# A minibinder against a DUF3558 domain-containing protein

Our target was the DUF3558 domain-containing protein from Actinokineospora pegani: MGQGRRAIAAVAAAIALAGCSTTTPGTPTAEPGVTTGGTSSRSAPTTSETDDSNDLAALDPCGLMTPTARAELGISNSGTADELPSGKGCEWEAKPSGLDGHFLFGAVVYPKLSVDKVDSSEGKTETTIGGRRAVRSTGAAGSVYAVSLEVTPSSRVDVEFIGGGGRVPAEQMWSWVEKWANLVEPELP

We began with this 63-residue minibinder: MKEISEKEFKKVREFLIKNPSFIKPFPQKDGILYYFHYEGKLYILSEEQDEEVMKEAERRKNQ

Co-folded model of the target and the binder:
Amino acid sequence: MGQGRRAIAAVAAAIALAGCSTTTPGTPTAEPGVTTGGTSSRSAPTTSETDDSNDLAALDPCGLMTPTARAELGISNSGTADELPSGKGCEWEAKPSGLDGHFLFGAVVYPKLSVDKVDSSEGKTETTIGGRRAVRSTGAAGSVYAVSLEVTPSSRVDVEFIGGGGRVPAEQMWSWVEKWANLVEPELP
Amino acid sequence: MKEISEKEFKKVREFLIKNPSFIKPFPQKDGILYYFHYEGKLYILSEEQDEEVMKEAERRKNQ
């Protein structure tokens, strides 16, 4: 019973999200800028109170499963924290009402990766969640549904709903991952 | 469920061998889903790709 017995049934687990991301964001030629430099000490008016928050690096993704989210999603487990190359994640095993089988809700905090970098050849769509800029995307032939929530222009939080093997209708997958996204969004800076 | 392409796998293979715990096995009704996150994207490995990574990681650990 070795540790290499991870795969018992070679089910049709197939992923081919070819890395050909044809969906580069269409960037019009935006010219920056209008602020012409003054001498160094002069004010622009404002020390704006708007910070580029980098508190995201300290945010615990497992804490995003608040008591309200637990009640709405039916989650009683503590989740599993992960360190990732670009950030931190947490996932929770779930058996959502009305679906057969096991699923995961996931949250990944990316302190240095913007929503403009969402890469999906299966399609992505700009949207808003609670007034916050977001991007919906899918992957793994319908087994991964994600909403990427912008936190700053250079950072984001991804929420994910994983499972179903591509057999669950897309509308149900979107319903669950968007419900999860709406529960997470108020907790973000 | 589609696994990572061979081109993408070659890109991440060395990283995974050095960090095999990043690959998460998640049992499904129809088998086991092997997934990991890399550079903001979630990938799924085939059973063969997961086994290749794990065997090489173990070999290097014993060197």

The site lay mostly on the target's strands, where hydrophobic L84, L104, V144 and I162 mixed with acidic D82, E91 and E160. Loops supplied P85, A140 and A141, and a helix added R5 and R6. The binder met this surface with three strands and the loops and helices around them.

Every structure and binding change here came from computation, and none was observed in an experiment. Each candidate carried one mutation and was compared with the baseline, the best design up to that point.

## The binder's strands

Let's begin on strand 3 with L42→V. The binder's leucine had rested against the target's V144 and I162. According to the prediction, the mutation made the binder better at holding the target, and it entered the baseline. Valine kept V144 but gave up I162, while binder I32 lost target R6 and binder H37 lost target V108. Lost contacts hardly explain a gain, but valine is compact and well suited to strands, so it may have fitted more comfortably.

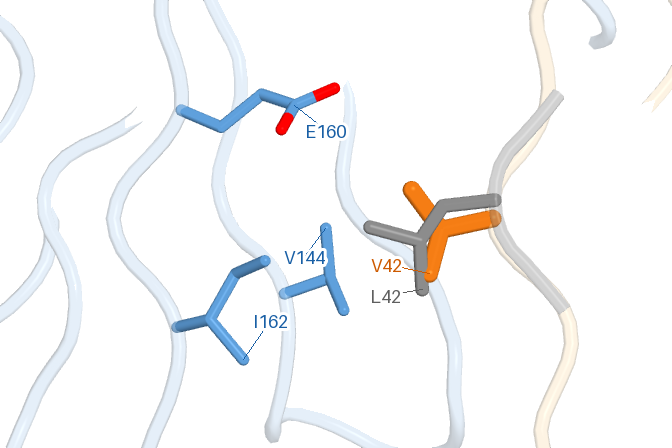
L42→V beside target V144, E160 and I162, with the old side chain gray, the new one orange and the target's residues blue. These views use one predicted model apiece and draw its polar contacts as dashes; some don't hold up in repeat predictions, and the text doesn't count them.

On strand 1 came K24→Y, replacing a lysine that formed a salt bridge with target D82. Were this mutation adopted, the model said, the target would be held far more weakly, so the lysine stayed. Tyrosine only grazed target E91 and L104, although binder H37 regained target V108. A neutral ring presumably could not replace a positive charge among these acidic residues.

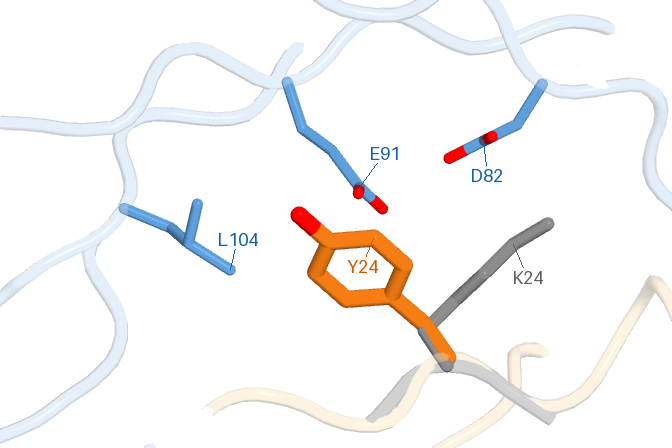
K24→Y with target D82, E91 and L104.

Y35→F took the hydroxyl off a strand 2 tyrosine that lay against target L104. The predicted consequence was essentially preserved binding, and the baseline stood. Phenylalanine kept L104, though binder F22 lost touch with target L84. The tyrosine's initial hydrogen bond to target E91 was already absent from the baseline, so the ring was probably the useful part.

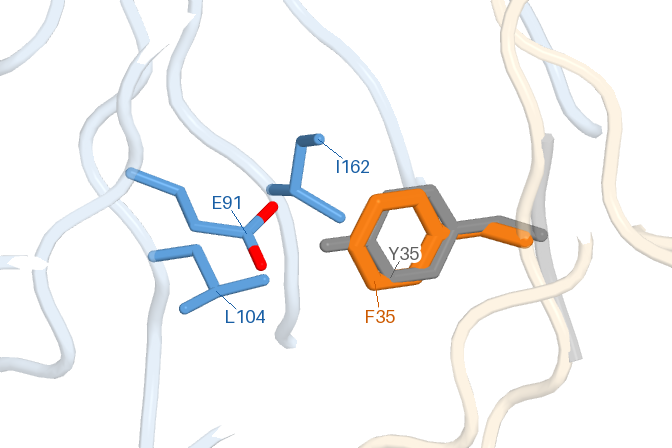
Y35→F with target E91, L104 and I162.

With K24→E, we returned to the lysine paired with target D82 and reversed its charge. This candidate was probably a far worse binder, as modelled, and was set aside. Glutamate placed a negative charge near target D82 and E91, and a new salt bridge between binder D50 and target R5 did not compensate. Both replacements at this position suggested that the acidic patch needed a positive partner.

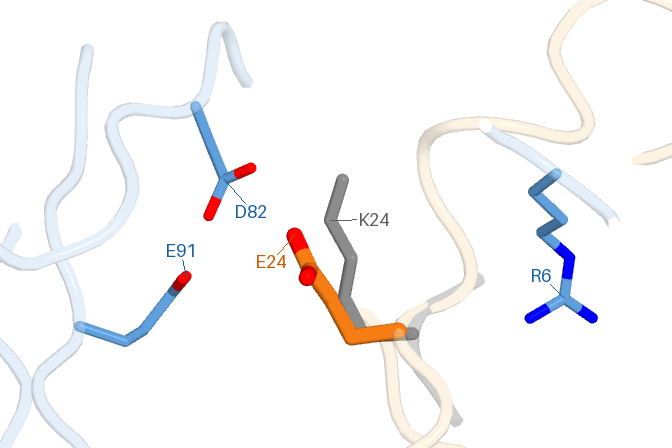
K24→E with target R6, D82 and E91.

Next was L33→F, at a strand 2 leucine with no consistent target contact. Its computed effect on binding was about nil, and leucine remained. Phenylalanine found no lasting partner either, which may be why the extra bulk made little difference.

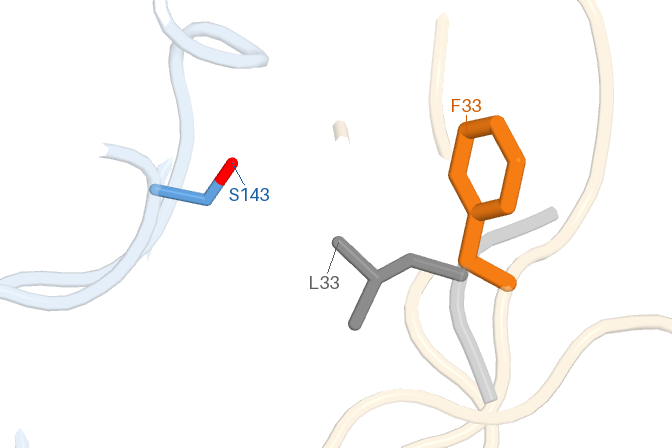
L33→F with target S143.

V42→R changed the valine that sat against target V144. The prediction made this binder far worse at holding the target, and valine stayed. The model could not settle on a reliable pose, so we had no new contacts to interpret. Leucine and valine had both been accommodated here, and a long, charged side chain probably fitted poorly against the nonpolar V144.

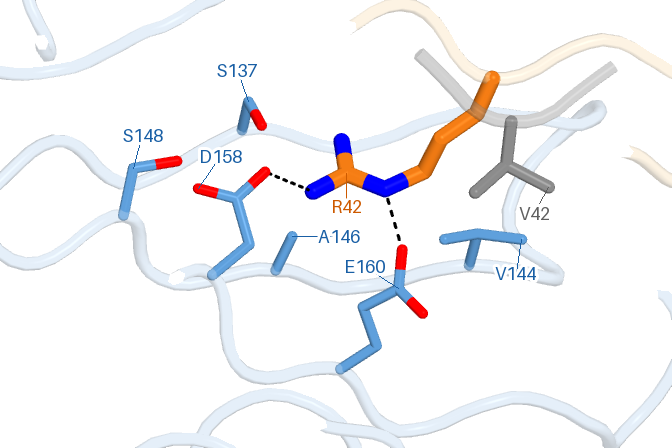
V42→R with target S137, V144, A146, S148, D158 and E160.

Back on strand 2, Y38→V replaced a tyrosine that just brushed target P85. With this mutation, the target was expected to be held more weakly, so it was not carried forward. Valine made no sustained contact with the target. Aromatic rings often sit well against proline, and that light touch may have mattered, though the ring could also have supported the binder's own fold.

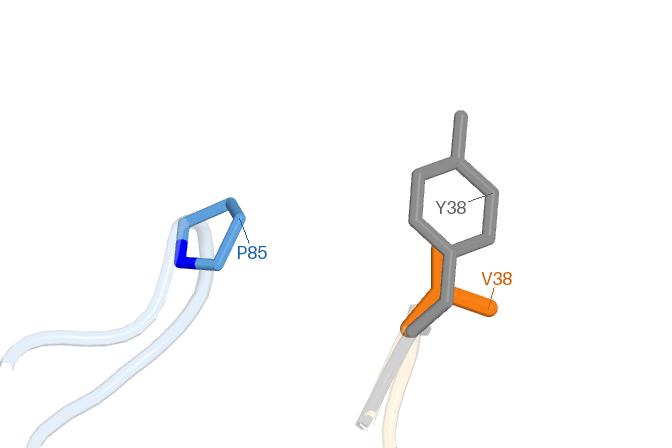
Y38→V with target P85.

## The loops and outer strands

In the loop before strand 1, F22→Q replaced a phenylalanine that lay across target L84 and P85. The predicted consequence was strengthened binding, and the baseline now carried Q22 along with V42. Glutamine made a hydrogen bond to the backbone of target E83, and binder H37 recovered its contact with target V108. An accessible backbone group offers a polar side chain a well-defined partner, which here seemed worth more than the ring's hydrophobic contact.

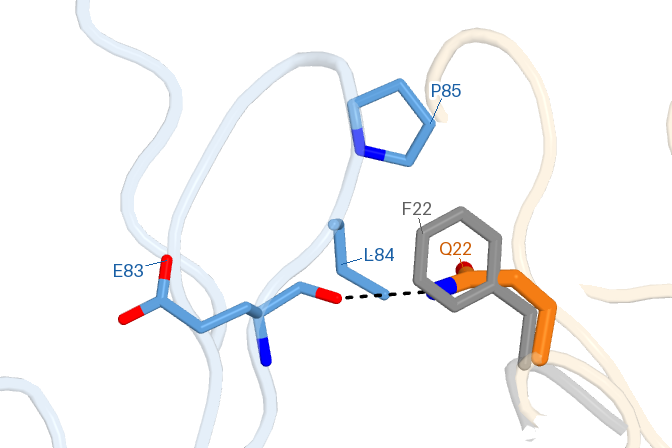
F22→Q with target E83, L84 and P85.

At the binder's N-terminus came M1→H. The methionine had skimmed target A140, A141, S143 and G165. The model marked this as probably a neutral change, and the baseline stayed as it was. Histidine retained only a faint touch on A141, suggesting that methionine's other glancing contacts had contributed little.

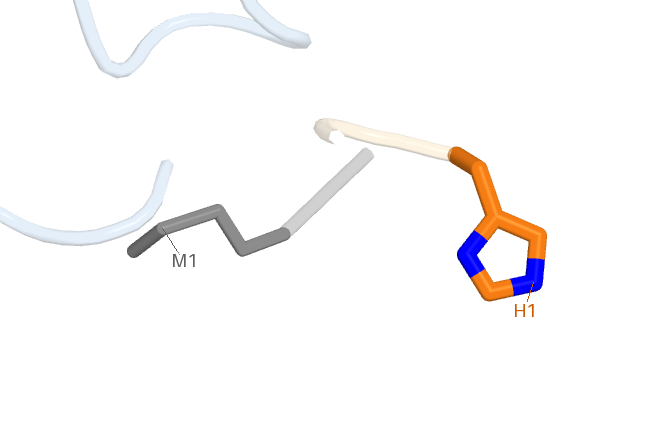
M1→H, with the old binder laid onto the new pose and no target residue close enough to be drawn.

F26→L changed a strand 1 ring that nestled against target E93, H102, F103 and L104. Its effect on predicted binding was unfavorable, so phenylalanine remained. Leucine kept H102, F103 and L104 and traded E93 for I162, and the pose shifted. New hydrogen bonds joined binder Q28 to the backbone of target G164 and binder Y35 to target E91, without making up the loss. The broad, flat ring may have seated the binder in a way that leucine could not.

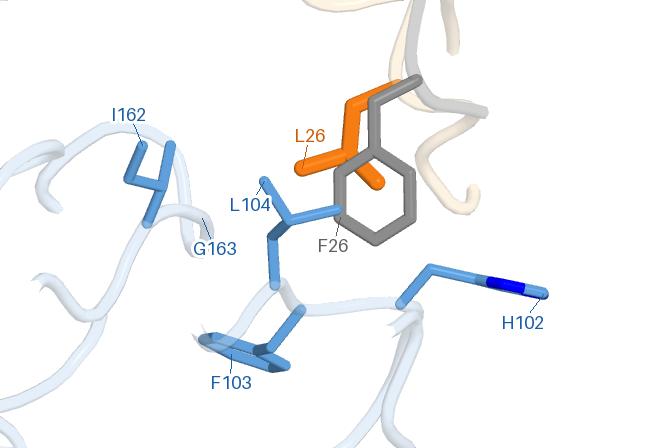
F26→L, with the old binder laid onto the new pose, beside target H102, F103, L104, I162 and G163.

On strand 3, K41→R swapped one positive side chain for another, where lysine had leaned on target D119. According to the prediction, the binder was about as good as before at holding the target, and lysine stayed. Arginine kept that contact and formed a salt bridge with D119, while binder H37 lost target V108. Those changes may have offset each other, or the bridge may simply have been worth little in water.

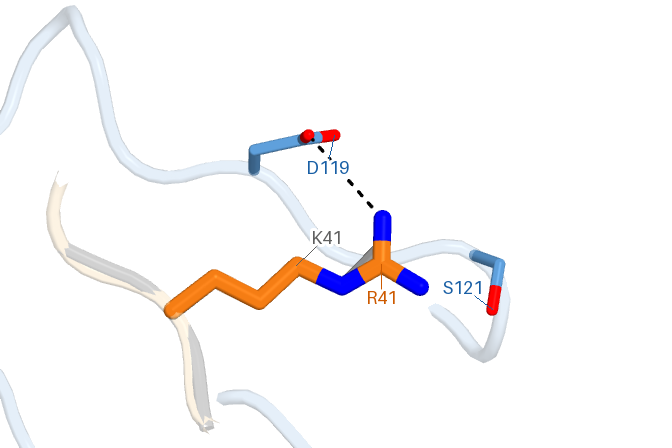
K41→R with target D119 and S121.

## Contacts around target A140 and R5

M1→Q revisited the terminal methionine and its light contacts with target A140, A141, S143 and G165. With this mutation adopted, the target was predicted to be held far more tightly, so Q1 joined Q22 and V42 in the baseline. Glutamine merely brushed A140 and A141, and binder K2 lost its contact with target A141. These contacts did not explain so large a gain. Nor was removing methionine sufficient, since histidine had changed little.

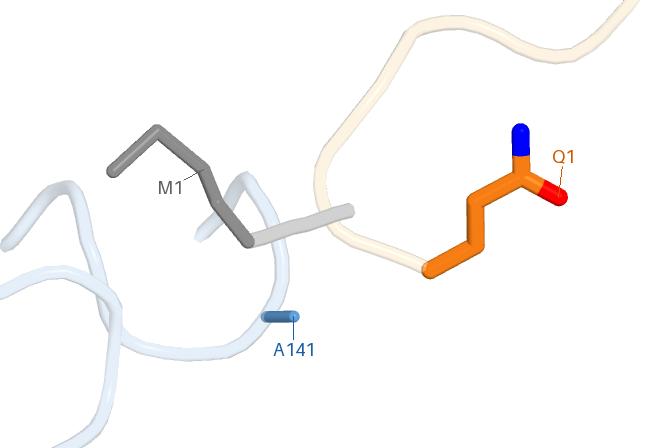
M1→Q, with the old binder laid onto the new pose, beside target A141.

Next door, K2→A shortened a lysine that now lay against target A140. The computed consequence was weakened binding, and we kept the lysine. Alanine touched A141 instead. Binder K41 gained contact with target D119 and binder M54 with target R6, but the salt bridge from binder D50 to target R5 disappeared. Lysine's long chain may have helped position the binder, though the scattered changes left the cause uncertain.

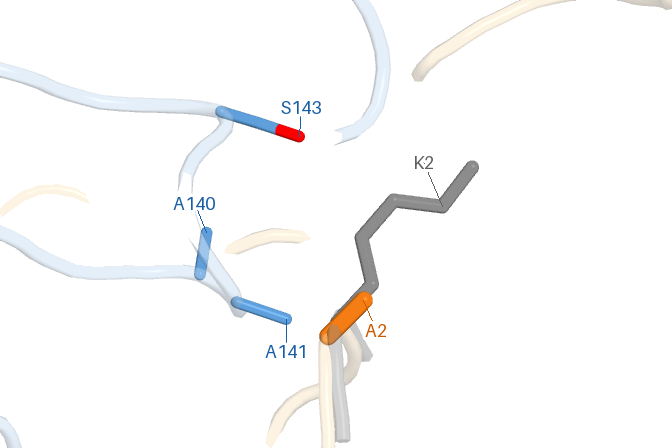
K2→A with target A140, A141 and S143.

I23→V trimmed a loop isoleucine that only just reached target R5. The model called this a probably worse binder, and the baseline stood. Valine had no persistent target contact, although binder Y35 formed its hydrogen bond to target E91. Isoleucine's extra carbon may have helped it reach R5 or supported the loop leading to binder K24.

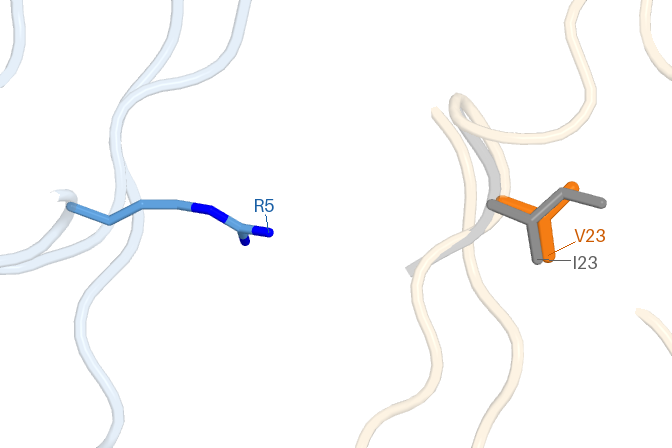
I23→V with target R5.

On strand 3, I44→T replaced an isoleucine resting on target A140. The predicted effect on binding was unfavorable, so isoleucine was retained. Threonine still touched A140, but it is smaller and carries a hydroxyl. Against alanine's methyl group, the fuller nonpolar side chain was probably the better match.

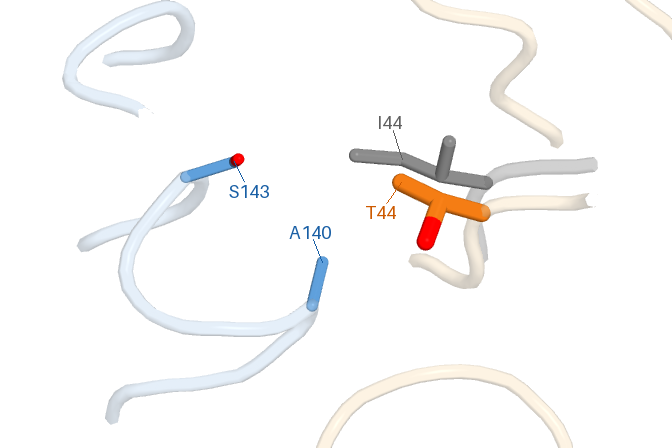
I44→T with target A140 and S143.

## The interface as a whole

The best design overall combined M1→Q + F22→Q + L42→V. It was predicted to bind far better than the starting design, with a confidently modelled interface.

Its sequence was: QKEISEKEFKKVREFLIKNPSQIKPFPQKDGILYYFHYEGKVYILSEEQDEEVMKEAERRKNQ

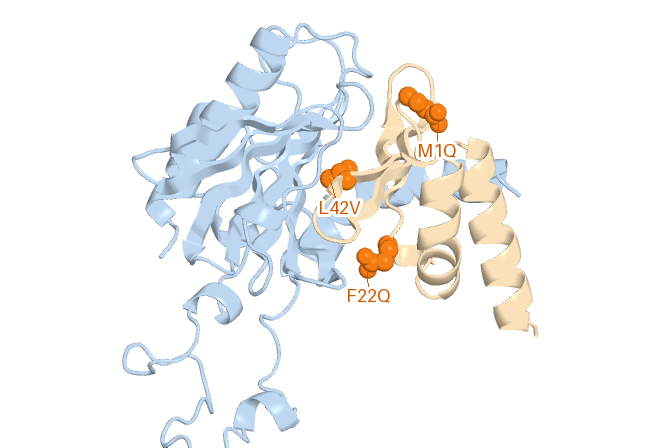
The whole final complex, with the target pale blue, the binder pale orange and the side chains that differ from the start as orange spheres.

So what did this target want? The predictions favored a positive charge at binder position 24 facing target D82, an aromatic ring at 26 against target H102, F103 and L104, and a compact hydrophobic residue at 42 against target V144. They preferred glutamine at 22, reaching the backbone of target E83, and isoleucine and lysine at 44 and 2, beside target A140. They strongly favored glutamine at 1, for reasons the contacts left open. Either ring tried served at 35, and either positive residue at 41.

The final model also had hydrogen bonds from binder Q28, H37 and G40 to target H102, E160 and R156, respectively. Salt bridges joined binder K29 to target D100 and binder D50 to target R5, while binder F15 and M54 touched target P85 and R5. None of those binder positions was varied, so their importance remained untested.

Above all, the predictions argued against losing or reversing the charge at 24 and against arginine at 42. They also disfavored the smaller side chains tried at 2, 23, 26, 38 and 44, even where the original residue had only grazed the target.